# Mutating a minibinder against a Tropicimonas DUF1476 protein

The starting design is a three-helix, 76-residue minibinder that lies against helices of its target, a DUF1476 family protein from Tropicimonas.

Target: MSLNDFNQAAHLERSKMALFKHRQKSIEAKFARDEELEFQVRIRSLRFVASWAALLKGDPENGVDRLVERLIREHMRAPGDDSAIAILQEHLGDLADESLLRRKLDEFLQDARAVVLYDKAG

Starting design: MSEEELRELYELALDKVEEMAEEFGFDDFEDDEEMMEEFEELFEEAVEISEEEGRDSSEVPYYVLYLFKLKLKKRQ

The two are predicted to dock like this:
């Protein structure tokens, strides 16, 4: 089955099973919570660093979203700071050196962790 | 990835996107052909990356959620 054919079938099946999905989702969320939290923190930090980079460079608002999209996609393919550093170096050029980029990524990771944990508490 | 796991991931991703879409003021998300096509395109992409790179499949719903959020912002 292709993913497209799967999507069509899953869409139809979802209409029939929405009620029971709620109970299964609660169980699965509990079991996988720590890994999901870490991924959420990482993605949120990429949004923060993209906003900072766009402000530093003077990008229009839609440029932030494009940079965020690129950072998220590349993080999925190559997790860790190196992929983000490479993208940010390409985007910012001489506006930021690697030392600054690593400091900002760490700062935004801490900020993102606080936000994600606060949202879950609240 | 098994068909059962794919179905679970699809349903979870769709639930998250629907909840977020309602927060953006988009009701009846599943009745919008264009939005459903965009969602499914992202889902296919996320699954492919997860399998190709050996990533934890639990990341799939969040990949879809966060990238679909960017698409909704463009519609506003």
């Amino acid at each position: 089955m292709s993913l497209n054919d799967f999507n069509q079938a899953a869409h139809l099946e979802r209409s029939k099973m929405a009620l029971f999905k709620h109970r299964q989702k609660s169980i699965e969320a509990k079991f996988a919570r720590d890994e999901e939290l870490e991924f959420q923190v990482r993605i949120r930090s990429l949004r923060f660093v993209a906003s900072w980079a766009a402000l530093l460079k003077g990008d229009p608002e839609n440029g932030v979203d494009r940079l965020v999209e690129r950072l998220i996609r590349e993080h999925m393919r190559a997790p860790g700071d190196d992929s983000a550093i490479a993208i940010l170096q390409e985007h910012l050029g001489d506006l930021a050196d690697e030392s600054l980029l690593r400091r900002k990524l760490d700062e935004f990771l801490q900020d993102a962790r606080a936000v994600v944990l606060y949202d879950k508490a609240g | 990835m098994s068909e059962e796991e794919l179905r679970e991931l699809y349903e979870l991703a769709l639930d998250k996107v629907e909840e977020m879409a309602e927060e953006f003021g988009f009701d009846d998300f599943e009745d919008d052909e264009e939005m459903m096509e965009e969602f499914e395109e992202l889902f296919e992409e996320a699954v492919e990356i997860s399998e190709e790179e050996g990533r934890d499949s639990s990341e799939v719903p969040y990949y879809v959620l966060y990238l679909f959020k960017l698409k909704l912002k463009k519609r506003q």

The binder's helix 3 runs along the target, with Y62 against target F39, and Y63 and L67 against target I72 and R73. Binder I49 and R55 meet target M76, while helix 1 and part of helix 2 touch the target's N-terminal stretch.

All structures, gains, losses and neutral effects here are computational estimates, not measurements. Each mutant is compared with the parent sequence, the best design so far.

## Y62V and K74R

In helix 3, Y62 touches target E36, F39 and Q40, hydrogen-bonding to the glutamate, while K74 has no lasting partner. Together, the mutations greatly tighten the predicted grip and are carried forward.

V62 keeps the packing without the hydrogen bond, and R74 forms a salt bridge with target E69. A more compact fit, the new charge pair or both may be responsible.

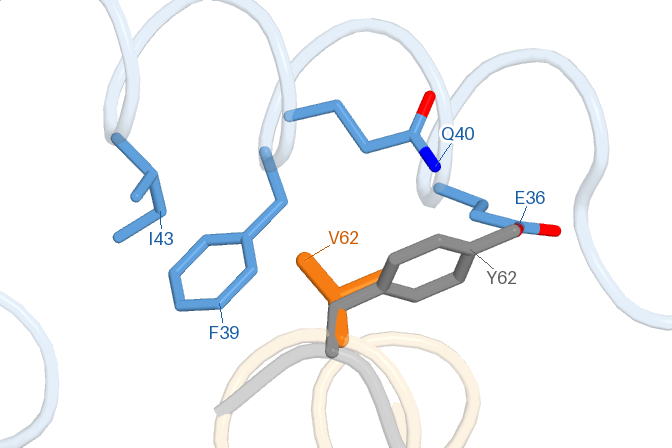
Y62V beside target E36, F39, Q40 and I43, with the old side chain gray, the new one orange and target residues blue. Only one of the repeated predictions is pictured each time, with dashes for its possible hydrogen bonds; a bond that most other predictions lack is treated as absent in the text.

## L12H

L12, in helix 1, makes no consistent target contact. The histidine mutant is a keeper, predicted to bind better, and becomes the parent sequence.

H12 rests against target I27 and F31 and hydrogen-bonds to target E36. Its ring probably helps by offering the carboxylate a donor, which leucine cannot do.

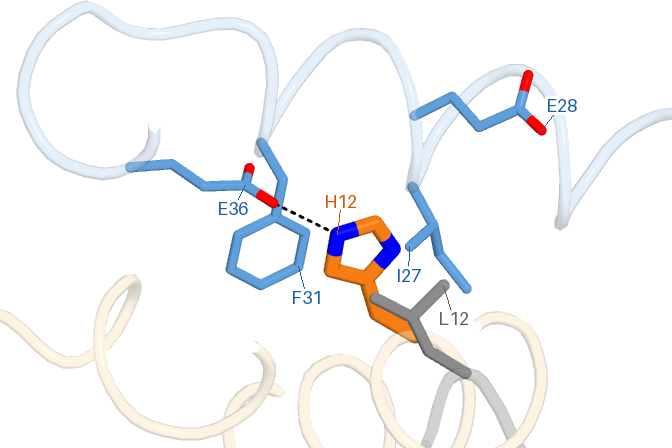
L12H with target I27, E28, F31 and E36.

## E8L and L67F

E8 in helix 1 touches target I27 and pairs with target K30; L67 in helix 3 sits against target E69, I72 and R73. This mutant is modelled to engage far less strongly than the parent sequence.

No reliable binding arrangement emerges. The lost charge or crowding by phenylalanine could be to blame.

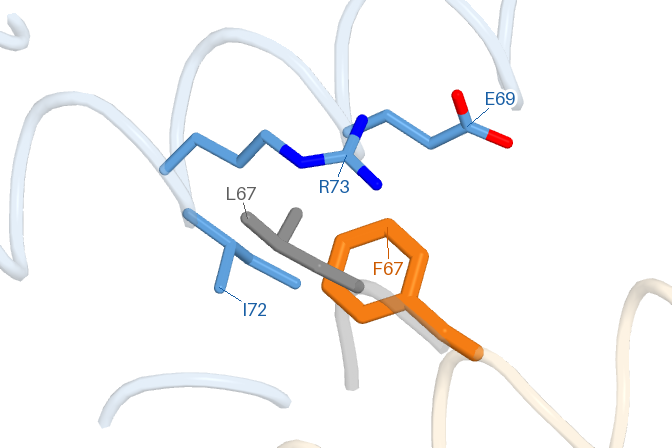
L67F with target E69, I72 and R73.

## E11F and L42D

E11 in helix 1 pairs with target R23 and touches target I27, while L42 in helix 2 grazes target R73. The mutant is predicted to associate far less readily.

Its placement is uncertain. Phenylalanine cannot keep the salt bridge, and aspartate may destabilize helix 2, but their effects cannot be separated.

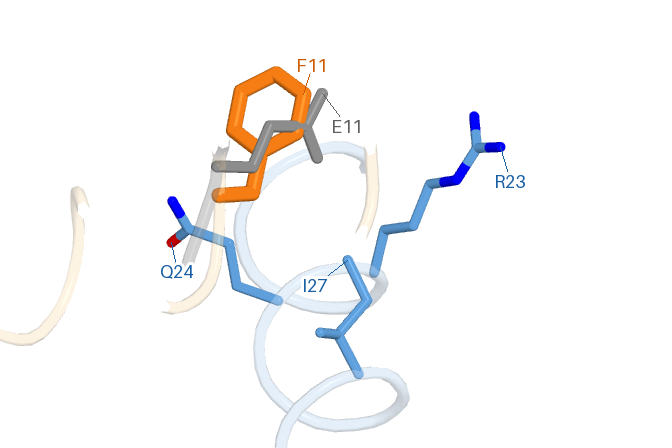
E11F near target R23, Q24 and I27.

## R55Y

Tyrosine replaces R55, a loop residue leaning on target P79. What follows for predicted binding is severe impairment.

The binder finds no convincing position on the target. A rigid ring may be a poor substitute for arginine's flexible, charged chain.

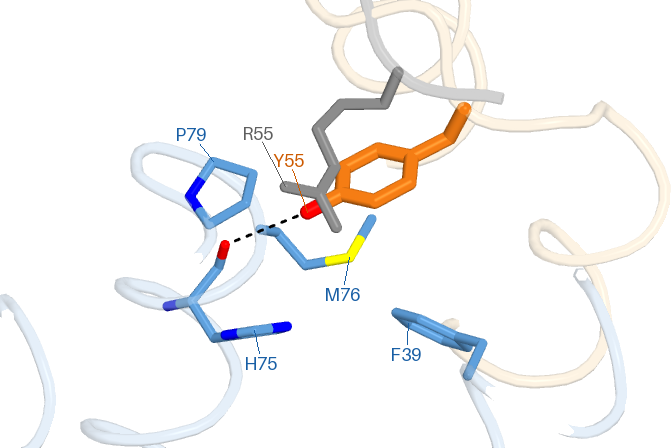
R55Y among target F39, H75, M76 and P79.

## D56P

D56, in the same loop, holds its negative charge against target E35. D56P is expected to improve binding and joins the parent sequence.

P56 only brushes that glutamate, which now accepts a hydrogen bond from binder S58, and binder E53 gains a salt bridge with target R77. Proline plausibly relieves repulsion and may also stiffen the loop.

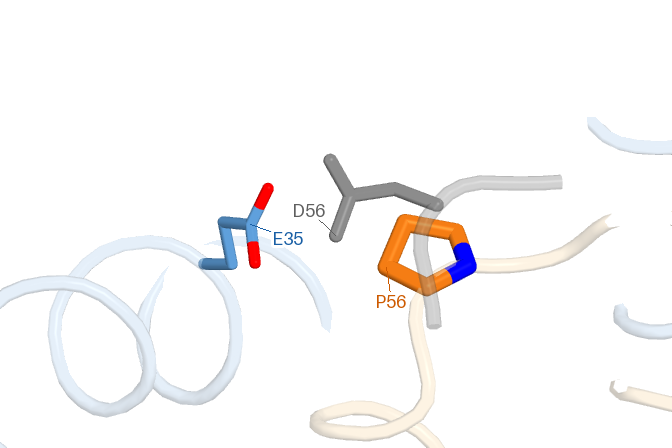
D56P beside target E35.

## I49Y

Tyrosine replaces I49, which lies against target M76 and R77 from helix 2. The predicted grip loosens.

Y49 keeps those neighbors, but the binder shifts. Its E52 and E53 lose their salt bridges to target R77, and H12 loses its hydrogen bond, suggesting that the ring fits only at a cost elsewhere.

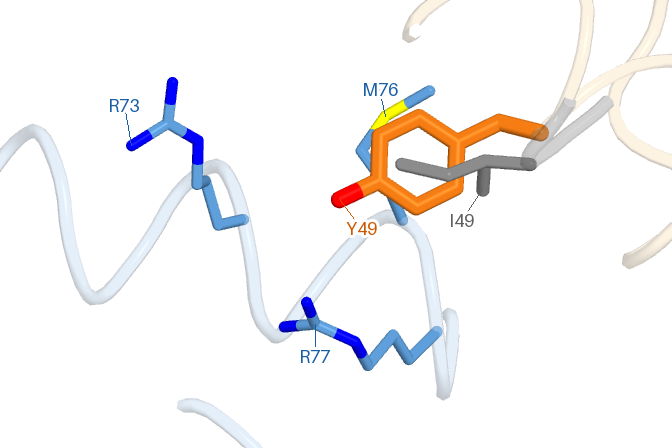
I49Y with target R73, M76 and R77.

## R55M

In the parent sequence, loop residue R55 now contacts target M76 and P79. The methionine mutant is one to drop, with much worse computed binding.

It yields no dependable complex. A flexible, greasy chain is apparently insufficient, so arginine's charge or reach may matter.

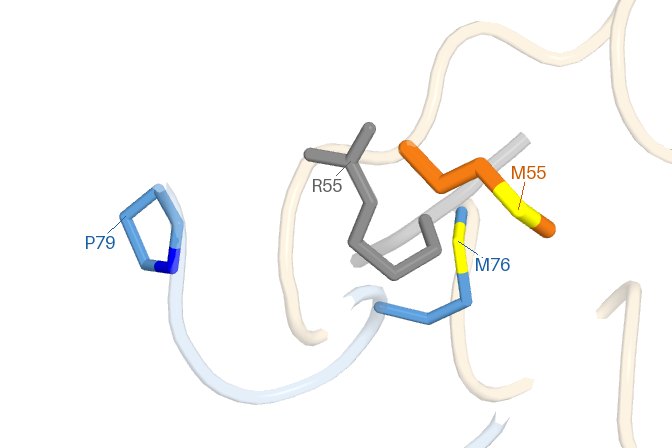
R55M beside target M76 and P79.

## K16R and A46M

K16 in helix 1 forms a salt bridge with target E36, and A46 in helix 2 just reaches target M76. The mutant is predicted to engage far less strongly.

R16 keeps the bridge and M46 presses against target M76, but the binder moves and its Y63 leaves target R73. Added bulk at 46 is a plausible cause, though K16R may contribute.

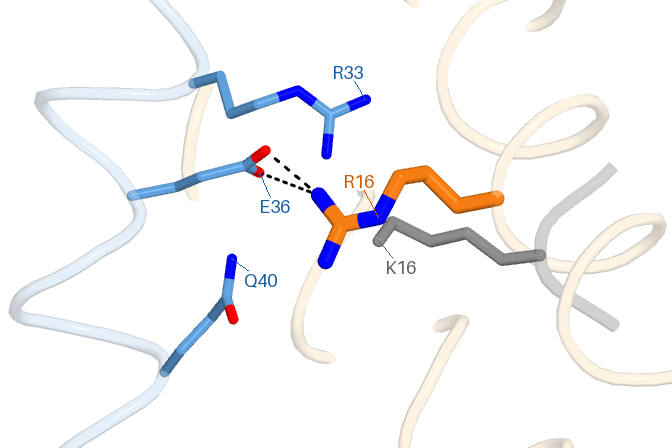
K16R near target R33, E36 and Q40.

## L70R

L70, in helix 3, rests on target D65 and E69. With arginine here, the binder is modelled to associate much less readily.

R70 pairs with target D65, but binder K73 loses that same partner, and the new charge sits near target R47. The mutation seems to trade salt bridges while adding repulsion.

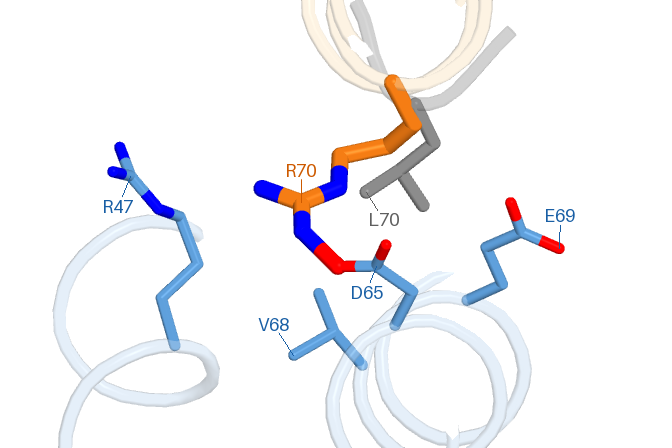
L70R among target R47, D65, V68 and E69.

## Y66N and L67K

In helix 3, Y66 covers target Q40 and I43 and hydrogen-bonds to target R44; L67 meets target E69, I72 and R73. The computed result of changing both is a large impairment of binding.

No trustworthy arrangement is found, probably because these polar replacements strip hydrophobic surface from the middle of the interface.

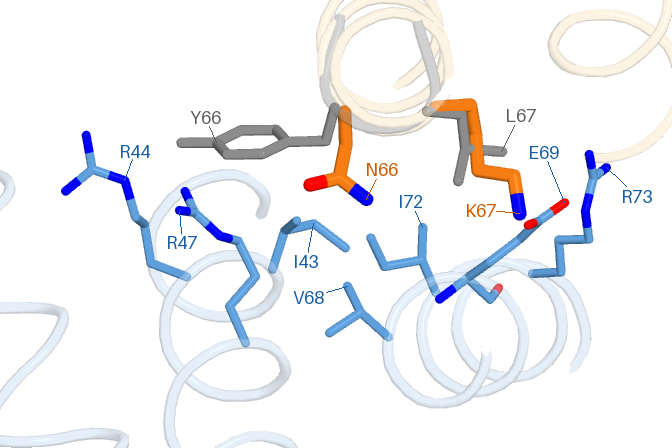
Y66N and L67K laid onto the parent's pose, with target I43, R44, R47, V68, E69, I72 and R73.

## I49W

Tryptophan takes the place of helix 2's I49, next to target M76 and R77. I49W is expected to weaken binding sharply.

W49 touches the same residues, but binder E52 and E53 lose their bridges to target R77. As with tyrosine, a large ring appears to disrupt the surrounding charge pairs.

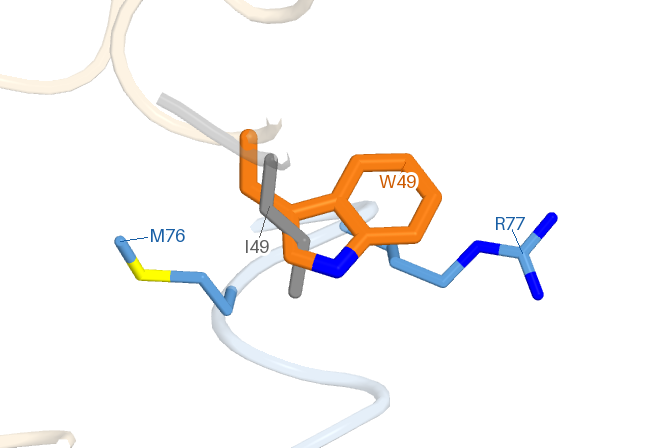
I49W beside target M76 and R77.

## S50A and E53K

In helix 2, S50 skims target M76, while E53 lies along target R77 and pairs with its charge. These mutations tighten the predicted grip, and both enter the parent sequence.

A50 remains a marginal contact, and K53 still touches target R77 without the salt bridge. The contacts do not explain the gain.

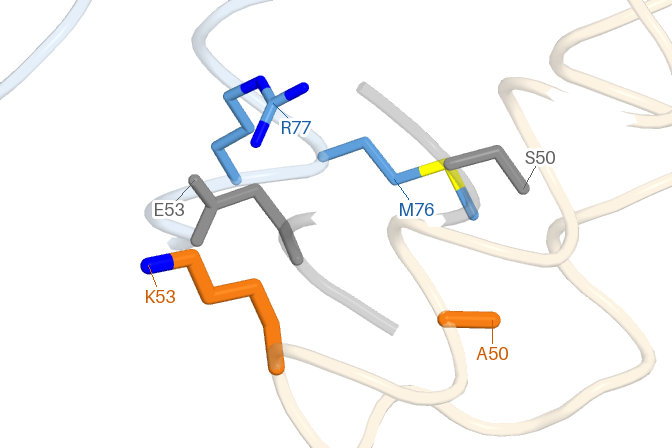
E53K and S50A with target M76 and R77.

## E59F

E59, in helix 3, lies against target F39. Phenylalanine brings no clear gain or loss in predicted binding, so the parent sequence stays.

F59 also reaches target E35 and M76, but the binder shifts and its H12, K16 and S58 lose their polar links to target E35 and E36. Extra packing may roughly offset those losses.

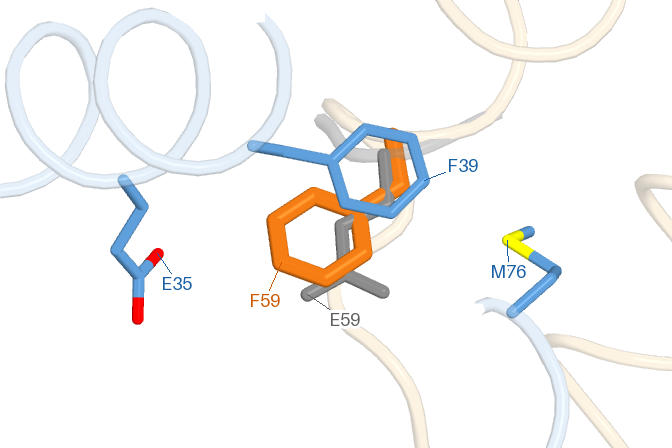
E59F among target E35, F39 and M76.

## L70Q

Glutamine replaces L70 where helix 3 meets target D65 and E69. The mutant is computed to engage far less strongly.

Q70 hydrogen-bonds to target D65 and still touches target E69, so the contacts offer no obvious explanation. Taken with L70R, the result suggests a preference for a nonpolar side chain.

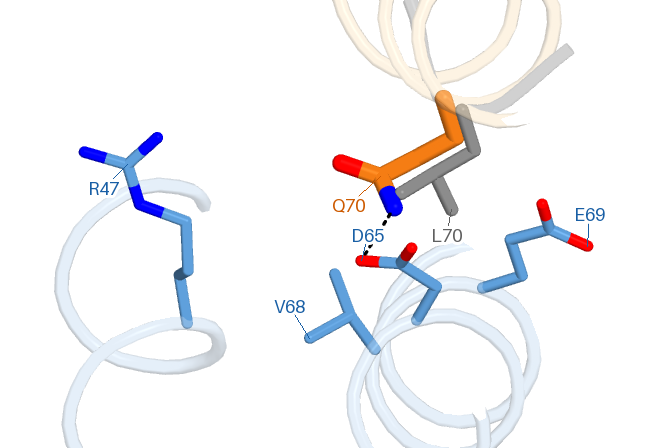
L70Q with target R47, D65, V68 and E69.

## H12K

H12, in helix 1, hydrogen-bonds to target E36. The lysine mutant is predicted to associate about as readily as the parent sequence and is not adopted.

The binder shifts, K12 forms a salt bridge with the same glutamate, and binder Y66 leaves target Q40. Either side chain seems an adequate partner for this acid.

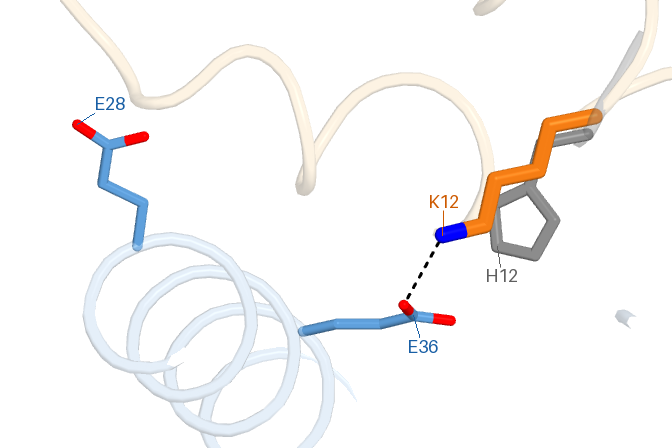
H12K near target E28 and E36.

## I49D and R55W

I49 in helix 2 contacts target M76 and R77, and R55 in the loop contacts target M76 and P79. This mutant is dropped, with far worse predicted binding.

It cannot be placed with confidence. Losing isoleucine's hydrophobic surface, losing the arginine or both could account for that.

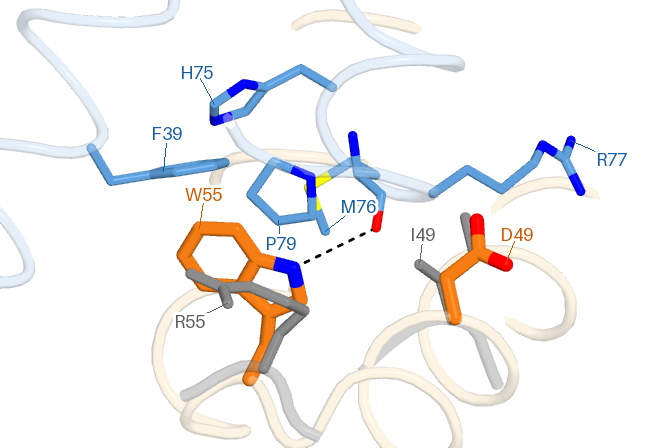
R55W and I49D with target F39, H75, M76, R77 and P79.

## E11D

E11, in helix 1, now makes only glancing contact with target K21. E11D is expected to leave binding about as it is and is not kept.

D11 pairs with target R14, as do binder D15, E18 and E30. These bridges may add little because they compete for one arginine outside the main site.

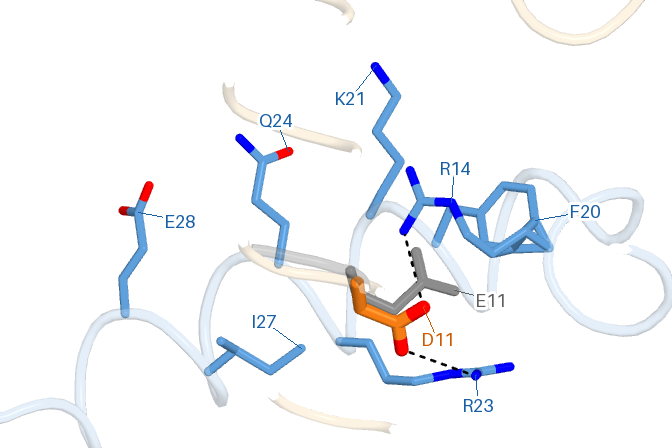
E11D near target R14, F20, K21, R23, Q24, I27 and E28.

## The final design and what the target wants

The best design carries L12H, S50A, E53K, D56P, Y62V and K74R. It is predicted to bind far better than the start, with a confidently modelled interface.

Final design: MSEEELRELYEHALDKVEEMAEEFGFDDFEDDEEMMEEFEELFEEAVEIAEEKGRPSSEVPVYVLYLFKLKLKRRQ

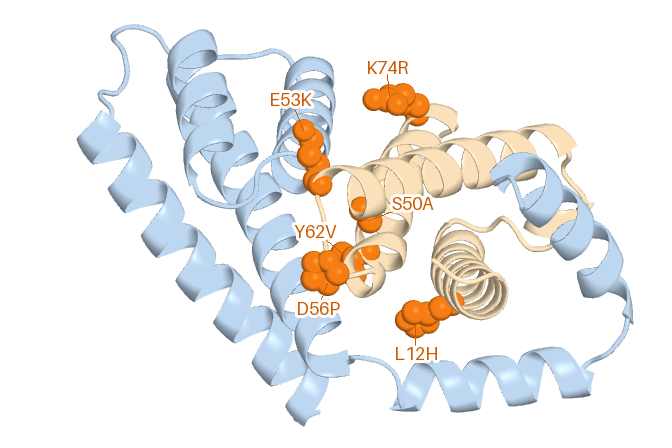
The whole final complex, with the target pale blue, the binder pale orange and side chains that differ from the start as orange spheres.

The predictions favor a largely hydrophobic face on binder helix 3, with V62, Y63, Y66, L67 and L70 covering the surface around target F39, I43, E69 and I72. Beside target M76, they favor a compact hydrophobic residue, isoleucine, at binder position 49 and arginine at 55.

Around this center, they favor complementary polar groups: binder histidine or lysine at 12, along with K16, for target E36; S58 for target E35; K73 and R74 for target D65 and E69; and E45 and E52 for target R73 and R77. Several of these pairings are seen in the structure but never tested alone.

On the binder, the predictions argue against aromatic rings at 49 or 55, methionine at 55, and arginine or glutamine at 70. At 56, facing target E35, they favor neutral proline over an acid.